# Edits to a nanobody against 5-hydroxyisourate hydrolase

Target, 5-hydroxyisourate hydrolase from Actinomycetota: MSKLSTHILNTSNGLPAAGVKVTYRANGVIVASALTNSDGRVENLLNGAALTTGKHTLTFEVSGYFAAQEQESFFSDINVDFLVNDLNRNYHVPLLLSPFSFTTYRGS

Starting nanobody, numbered sequentially along the chain: QLQLVESGGGLVQAGGSMRLSCAASGSISLDYVGWHRQAPGKQRELVAAIFGSGLEYDDSVKGRFTISRDNTKNTVYLQMNSLKVEDTAVYYCARVMWRKDESFYWGQGTQVTVSS

Backbone model:
């Protein structure tokens, strides 16, 4: 059973980013929303759904997260589109996040 | 075994300069690398970082501090100019090894003390 996961680290304080809302869309259709846990993770965004081919999107709602820390952020939402062609693997989309920059990469 | 070794800290007069170095084991070319600091009674906070081709500086140090790296030596540098008493802190080298476990790795820290 394939998994789709994310992990958010806050590079401004060197800690996991807990409580960030992440929404997963497959081919434009919302599949799940979840908050990152105390380790900054959502372990599986498929929420019981089977993985499908095509365009997938994670939306990270970071403005609420930074607002709760009384910080300004340049970002409101961060959208990461990626392609799924292999249904026999897991997908991991981590985010290194600060108030004014981010980096993502296909993780393991 | 430690993956990051800082050097270069010490005592400096306000207005002075200091350069910190951080030697990493293994390649840092695709890693997040940076410097954080922790002043007495405060939380550890970002000073400067390199991630991908991007650079980030805390506003309090912008224009005074310069982060750089040498990928052939796997070393990260922090050049600190126009030092102020409020820059007094323990400075930590930081690395995120995306290919391994997506965790922060920290050096031992080096004390920087700026006297008036």
């Amino acid at each position: 059973m394939s998994k789709l996961s994310t992990h958010i680290l806050n590079t401004s304080n060197g800690l996991p980013a807990a409580g960030v809302k992440v929404t997963y869309r497959a081919n434009g259709v919302i599949v799940a929303s979840a908050l990152t846990n105390s380790d900054g993770r959502v372990e599986n965004l498929l929420n019981g759904a089977a993985l499908t081919t095509g365009k997938h999107t994670l939306t990270f709602e970071v403005s609420g997260y930074f607002a709760a820390q009384e910080q300004e952020s340049f970002f409101s939402d961060i959208n990461v589109d990626f392609l799924v062609n292999d249904l026999n693997r897991n997908y991991h989309v981590p985010l290194l996040l600060s108030p004014f920059s981010f980096t993502t990469y296909r993780g393991s | 075994q430690l993956q990051l070794v800082e050097s270069g800290g010490g005592l400096v007069q306000a207005g002075g300069s200091m350069r910190l170095s951080c030697a990493a084991s293994g390649s840092i070319s695709l890693d997040y690398v940076g410097w954080h600091r922790q002043a007495p009674g405060k939380q550890r906070e970002l000073v400067a970082a390199i991630f991908g081709s991007g650079l980030e500086y805390d506003d309090s140090v912008k224009g005074r501090f310069t982060i750089s790296r040498d990928n052939t030596k796997n070393t990260v540098y922090l050049q600190m100019n126009s030092l102020k008493v409020e820059d007094t802190a323990v400075y930590y080298c930081a690395r995120v090894m995306w290919r391994k476990d997506e965790s922060f790795y920290w050096g031992q820290g080096t004390q920087v003390t700026v006297s008036s």

All structures and binding outcomes here were computed, and none was tested by experiment.

Step 1. W98Q replaced a tryptophan in the binder's CDR3 loop that lay against target Leu96, Thr103, Thr104 and Tyr105. Predicted affinity was roughly maintained, and the starting design remained the running best. Glutamine kept only the Tyr105 contact, but binder Phe51 also reached that tyrosine, and binder Asp101 gained a backbone hydrogen bond to target Arg41. These additions may have offset the loss of the large ring.

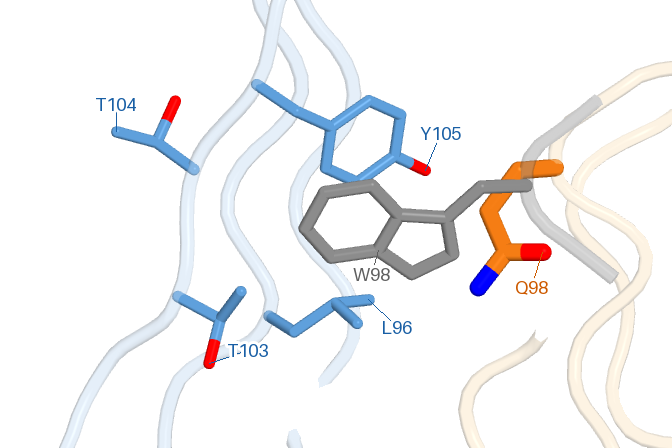
W98Q beside target Leu96, Thr103, Thr104 and Tyr105, with the old side chain gray, the new one orange and target residues blue. In every panel, a dashed line is a polar contact in that particular model; a bond that most other predictions lack is treated as absent in the text.

Step 2. Y32Q exchanged a CDR1 tyrosine, which rested on target Thr11 and Leu96, for a flexible polar residue. The computed strength of binding shrank greatly, and the edit was dropped. The binder could no longer be placed reliably on the target, so its contacts could not be read. Glutamine was plausibly a poor substitute for a ring covering this partly nonpolar surface.

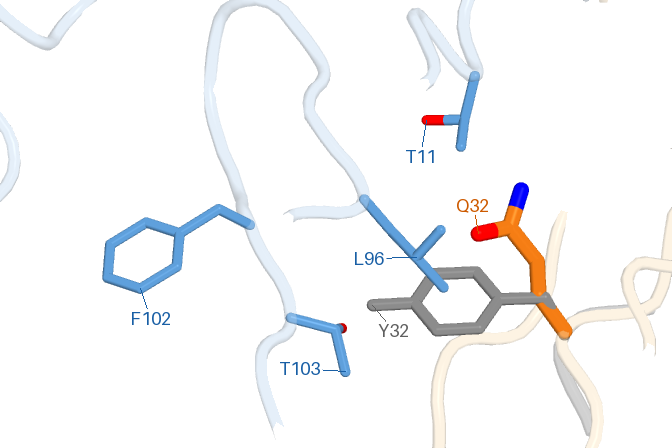
Y32Q with target Thr11, Leu96, Phe102 and Thr103.

Step 3. R99Y altered a CDR3 arginine that only grazed target Tyr105. Here the edit kept predicted binding about steady, and the running best stood. The tyrosine merely brushed target Ser108. Neither side chain was much engaged in this background, which probably explained why the exchange mattered so little.

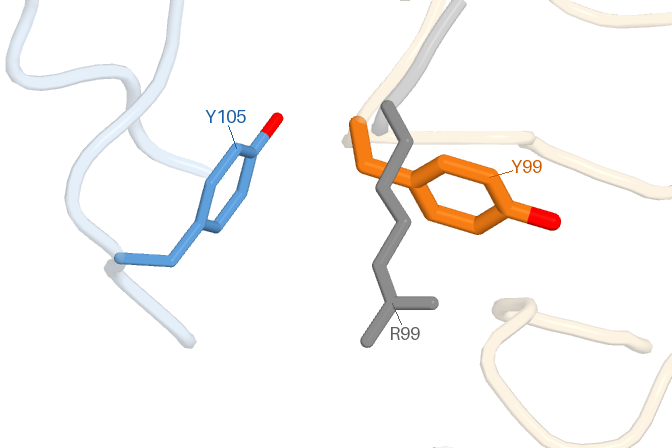
R99Y next to target Tyr105.

Step 4. S103K put a long, positively charged side chain in place of a CDR3 serine with no stable target contact. With this edit the target was predicted to be held far more tightly, and the variant became the running best. Lys103 itself hardly reached target Leu9. Binder Arg99, however, now lay against target Tyr105 and hydrogen-bonded to the backbone of target Arg106, despite approaching that residue's like charge. The benefit therefore seemed indirect, perhaps arising from a shift in how CDR3 sat.

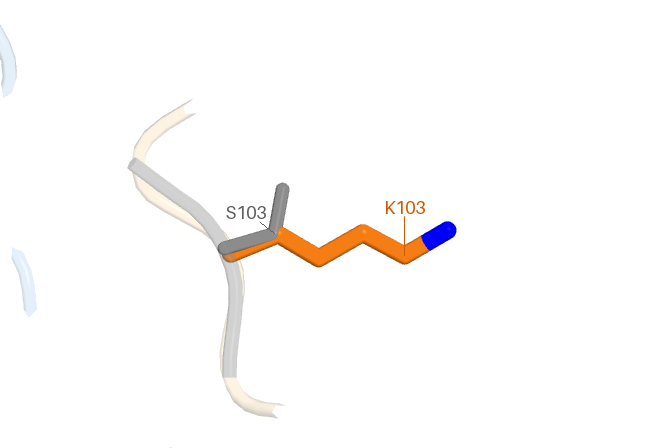
S103K, with no target residue near enough to be drawn.

Step 5. R99D reversed the charge of binder Arg99, which in the running best leaned on target Tyr105, bonded to the Arg106 backbone and made a backbone hydrogen bond to Ser108. There was reason to expect much weaker binding, and the edit was set aside. Aspartate only skimmed Ser108, and binder Glu102 lost its packing against target His7. A negative charge might have seemed a good match for target Arg106, but no salt bridge appeared, possibly because aspartate was too short.

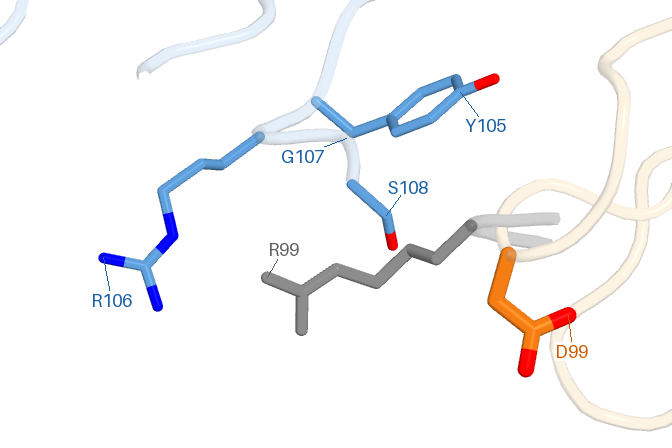
R99D near target Tyr105, Arg106, Gly107 and Ser108.

Step 6. R99H placed a compact, mostly neutral ring where the same arginine met target Tyr105, Arg106 and Ser108. Versus the running best, the variant was predicted to bind worse, so arginine stayed. Histidine held no lasting contact with the target. Any relief from charge repulsion apparently failed to repay the lost packing and hydrogen bonds.

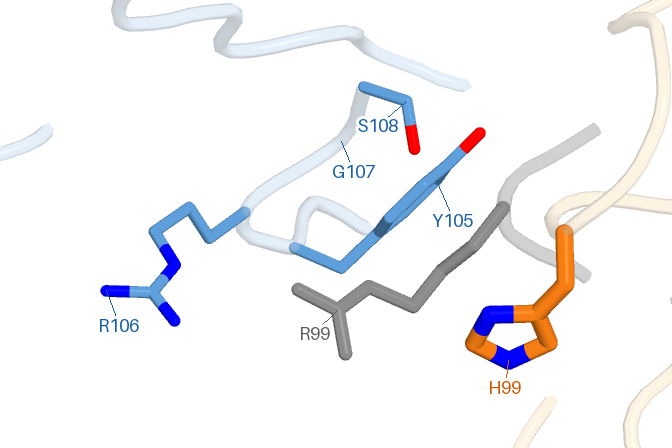
R99H alongside the target segment from Tyr105 to Ser108.

Step 7. F51Y added a hydroxyl to a CDR2 phenylalanine that touched target Leu96, Thr103 and Tyr105. Modelled affinity decreased relative to the running best, and the edit was not kept. The tyrosine traded those partners for packing and a hydrogen bond with target Ser101. Binder His36 lost its bond to the target Thr11 backbone, as did binder Arg99 its bond to target Ser108. Accommodating the hydroxyl may have displaced the binder enough to cost more than the new bond supplied.

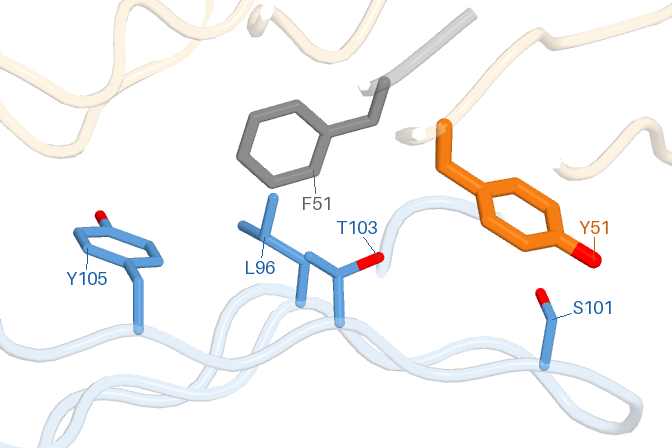
F51Y among target Leu96, Ser101, Thr103 and Tyr105.

Step 8. R99K preserved the positive charge of the CDR3 arginine that engaged target Tyr105, Arg106 and Ser108. For this variant the predicted strength of binding shrank, leaving the running best unchanged. Lysine still lay against Tyr105, but the hydrogen bonds were gone. Charge and length thus appeared insufficient without arginine's flat guanidinium group, a versatile hydrogen-bond donor.

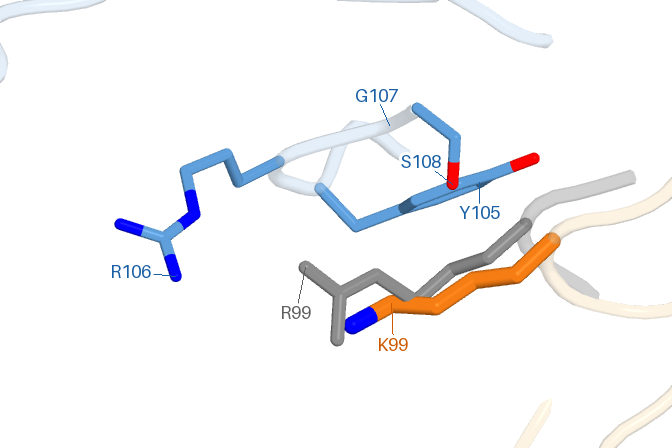
R99K with target Tyr105, Arg106, Gly107 and Ser108.

Step 9. E102H replaced a CDR3 glutamate that hydrogen-bonded to target His7 and His92 and nestled against them and Pro94. Here the edit lowered computed binding sharply and was discarded. Histidine bonded to His7 and touched target Leu9, Pro94 and Leu96, but left His92, while binder Arg99 lost its bond to target Ser108. A carboxylate bridging the target histidines probably suited this site better than broader nonpolar contact did.

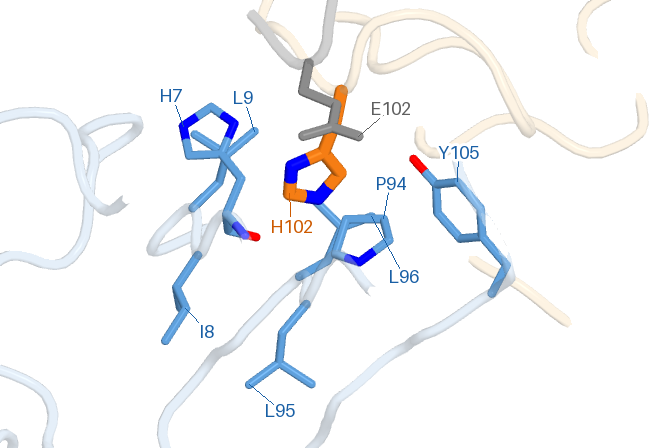
E102H amid target residues including His7, Leu9, Pro94 and Leu96.

Step 10. F51V put a small, branched side chain in place of the CDR2 ring that contacted target Leu96, Thr103 and Tyr105. The target was expected to be held more tightly, and the edit joined S103K in the running best. Valine scarcely reached Thr103, and binder Arg99 lost its bond to target Ser108, but binder Phe104 gained contact with target Leu15. The contacts alone did not explain the gain well. Together with F51Y, it suggested that less bulk here let other parts of the binder settle better.

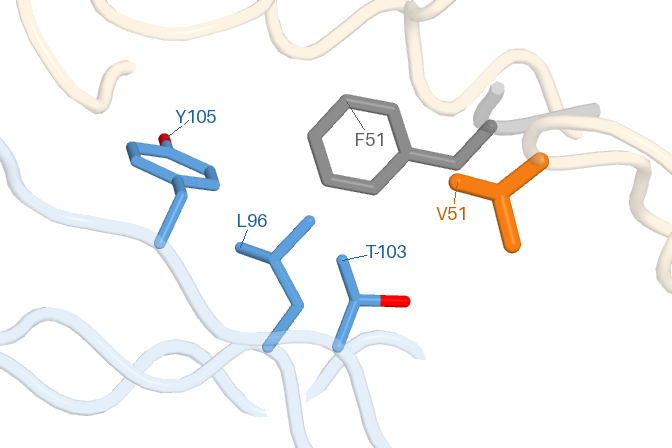
F51V facing target Leu96, Thr103 and Tyr105.

Step 11. F104L substituted leucine for a CDR3 phenylalanine that spanned target Leu9, Thr11, Gly14 and Leu15. The prediction was for far weaker binding, so phenylalanine was retained. Leucine reached only Gly14. Binder Val96 also parted from target Leu9, and the main-chain hydrogen bond between binder Leu46 and target Ser12 disappeared. Binder Arg99 regained its bond to target Ser108 and binder Glu102 met target Leu96, but neither seemed to make up for a broad ring anchoring this patch.

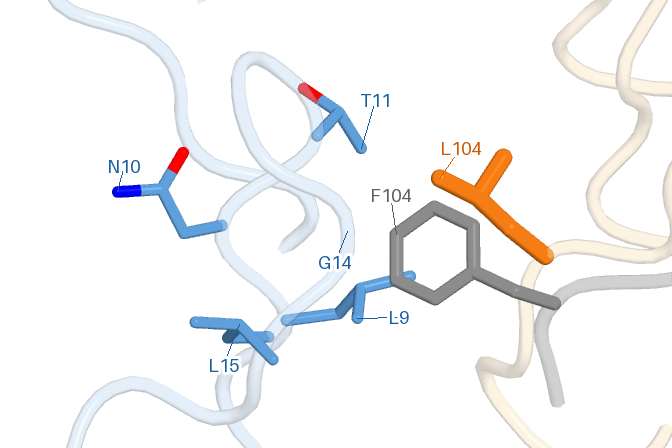
F104L against target Leu9, Asn10, Thr11, Gly14 and Leu15.

Step 12. W98L changed the CDR3 tryptophan, whose contact had by then narrowed to target Tyr105. Versus the running best, the variant was modelled to bind about equally well and was not carried forward. Leucine touched target Leu96 and Tyr105, with a backbone hydrogen bond to the latter. Binder Tyr32 gained target Leu96 but lost a bond to the Thr11 backbone, and binder Glu102 bonded to Tyr105 as binder Arg99 stopped resting on it. Gains and losses appeared to cancel, as with W98Q.

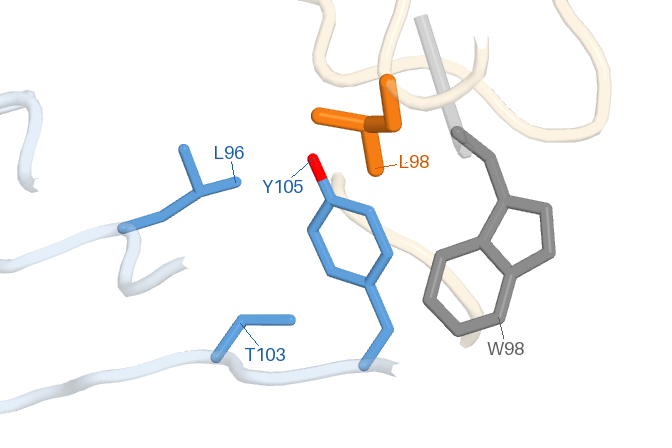
W98L beside target Leu96, Thr103 and Tyr105.

Step 13. V96M lengthened a CDR3 valine that sat against target Leu9 and Leu96. Predicted affinity decreased steeply, and the running best kept its valine. Methionine touched the same leucines, but binder Phe104 lost contact with target Leu9 and Leu15. The longer chain likely crowded a snug site and pushed that ring out of place.

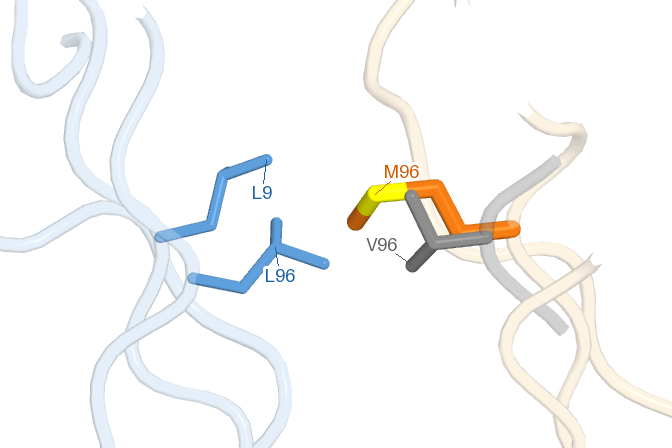
V96M with target Leu9 and Leu96.

Step 14. Y32W enlarged the CDR1 tyrosine, which at this point rested on target Thr11 and hydrogen-bonded to its backbone. The computed strength of binding grew, and this variant became the running best. Tryptophan gave up the hydrogen bond but covered both Thr11 and target Leu96, while binder Arg99 recovered its bond to target Ser108. Read alongside Y32Q, this suggested that aromatic surface mattered more here than a polar group.

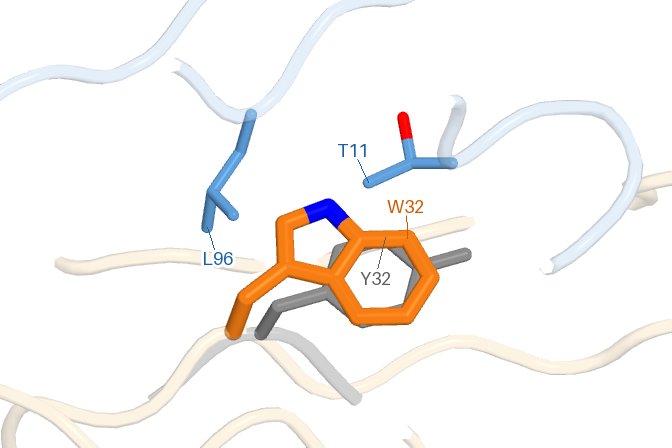
Y32W next to target Thr11 and Leu96.

Step 15. R99A cut back to a methyl group the CDR3 side chain at the position that lay along target Tyr105 and bonded to Arg106 and Ser108. Here the edit greatly lowered predicted binding and was rejected. Alanine made only glancing contact with Tyr105 and Ser108. Like the other replacements made after S103K, it implied that arginine contributed substantially once engaged, whereas R99Y had been tried before those contacts formed.

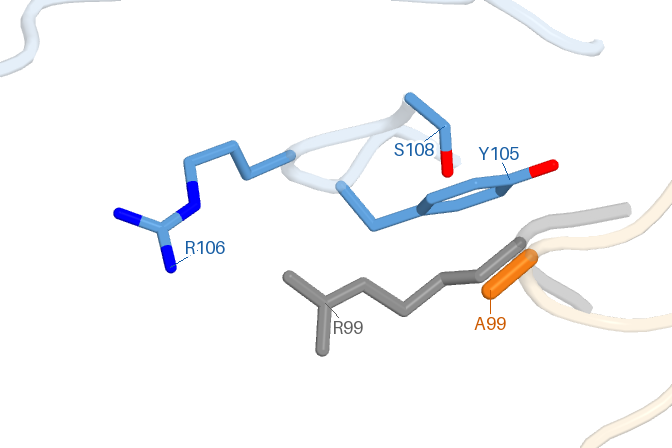
R99A near target Tyr105, Arg106 and Ser108.

Step 16. V96Y introduced a large ring where the CDR3 valine met target Leu9 and Leu96. With this edit the target was predicted to be held far more weakly, and the running best stood. Tyrosine kept the leucine contacts and added packing and a hydrogen bond with target Tyr105, while binder Glu56 came against target Ser101. Binder Arg99, however, lost its hold on Tyr105 and Arg106. As with methionine, extra bulk seemed to displace a valuable neighbor.

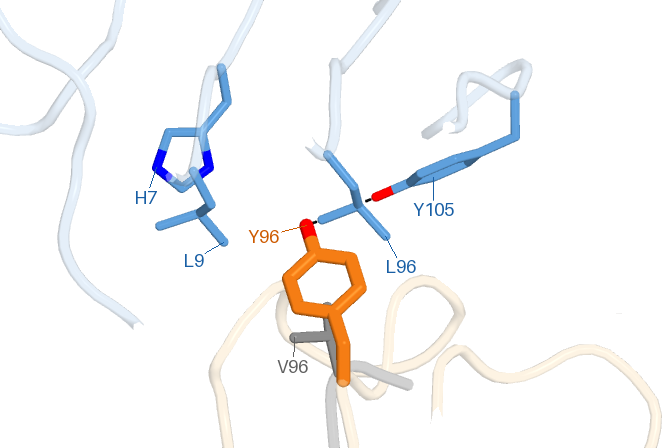
V96Y among target His7, Leu9, Leu96 and Tyr105.

The best design overall carried Y32W, F51V and S103K. It was predicted to bind far better than the start, and its interface was modelled with confidence.

Final sequence: QLQLVESGGGLVQAGGSMRLSCAASGSISLDWVGWHRQAPGKQRELVAAIVGSGLEYDDSVKGRFTISRDNTKNTVYLQMNSLKVEDTAVYYCARVMWRKDEKFYWGQGTQVTVSS

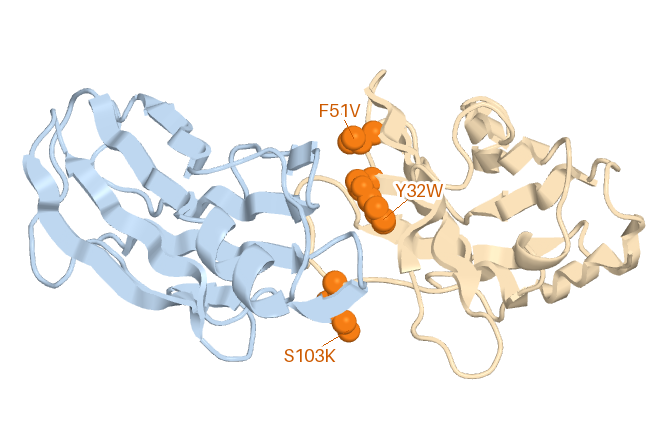
The whole final complex, with the target pale blue, the binder pale orange and side chains that differ from the start as orange spheres.

Taken together, the predictions favored a binder that closely fitted the largely nonpolar surface around target Leu9, Thr11, Gly14, Leu15 and Leu96. On the binder, that meant a broad aromatic residue at 32, a compact valine at 96 and phenylalanine at 104. They also favored glutamate at 102 to bridge target His7 and His92, and arginine at 99 to engage the target's loop from Tyr105 to Ser108, apparently helped by lysine at 103. Binder position 51 did best with a small hydrophobic residue, while 98 tolerated glutamine and leucine. Binder framework residues His36, Leu46 and Trp106 met target Thr11, Ser12 and Gly14, respectively, and CDR2 Glu56 bonded to target Ser98, although no edit tested their importance.

The changes to avoid in the binder, according to the predictions, were extra bulk at 96, tyrosine at 51, loss of the ring at 32 or 104, histidine at 102, and replacement of an engaged Arg99, even by lysine. Side chains that left their neighbors' contacts intact were generally favored over those that gained contacts at their neighbors' expense.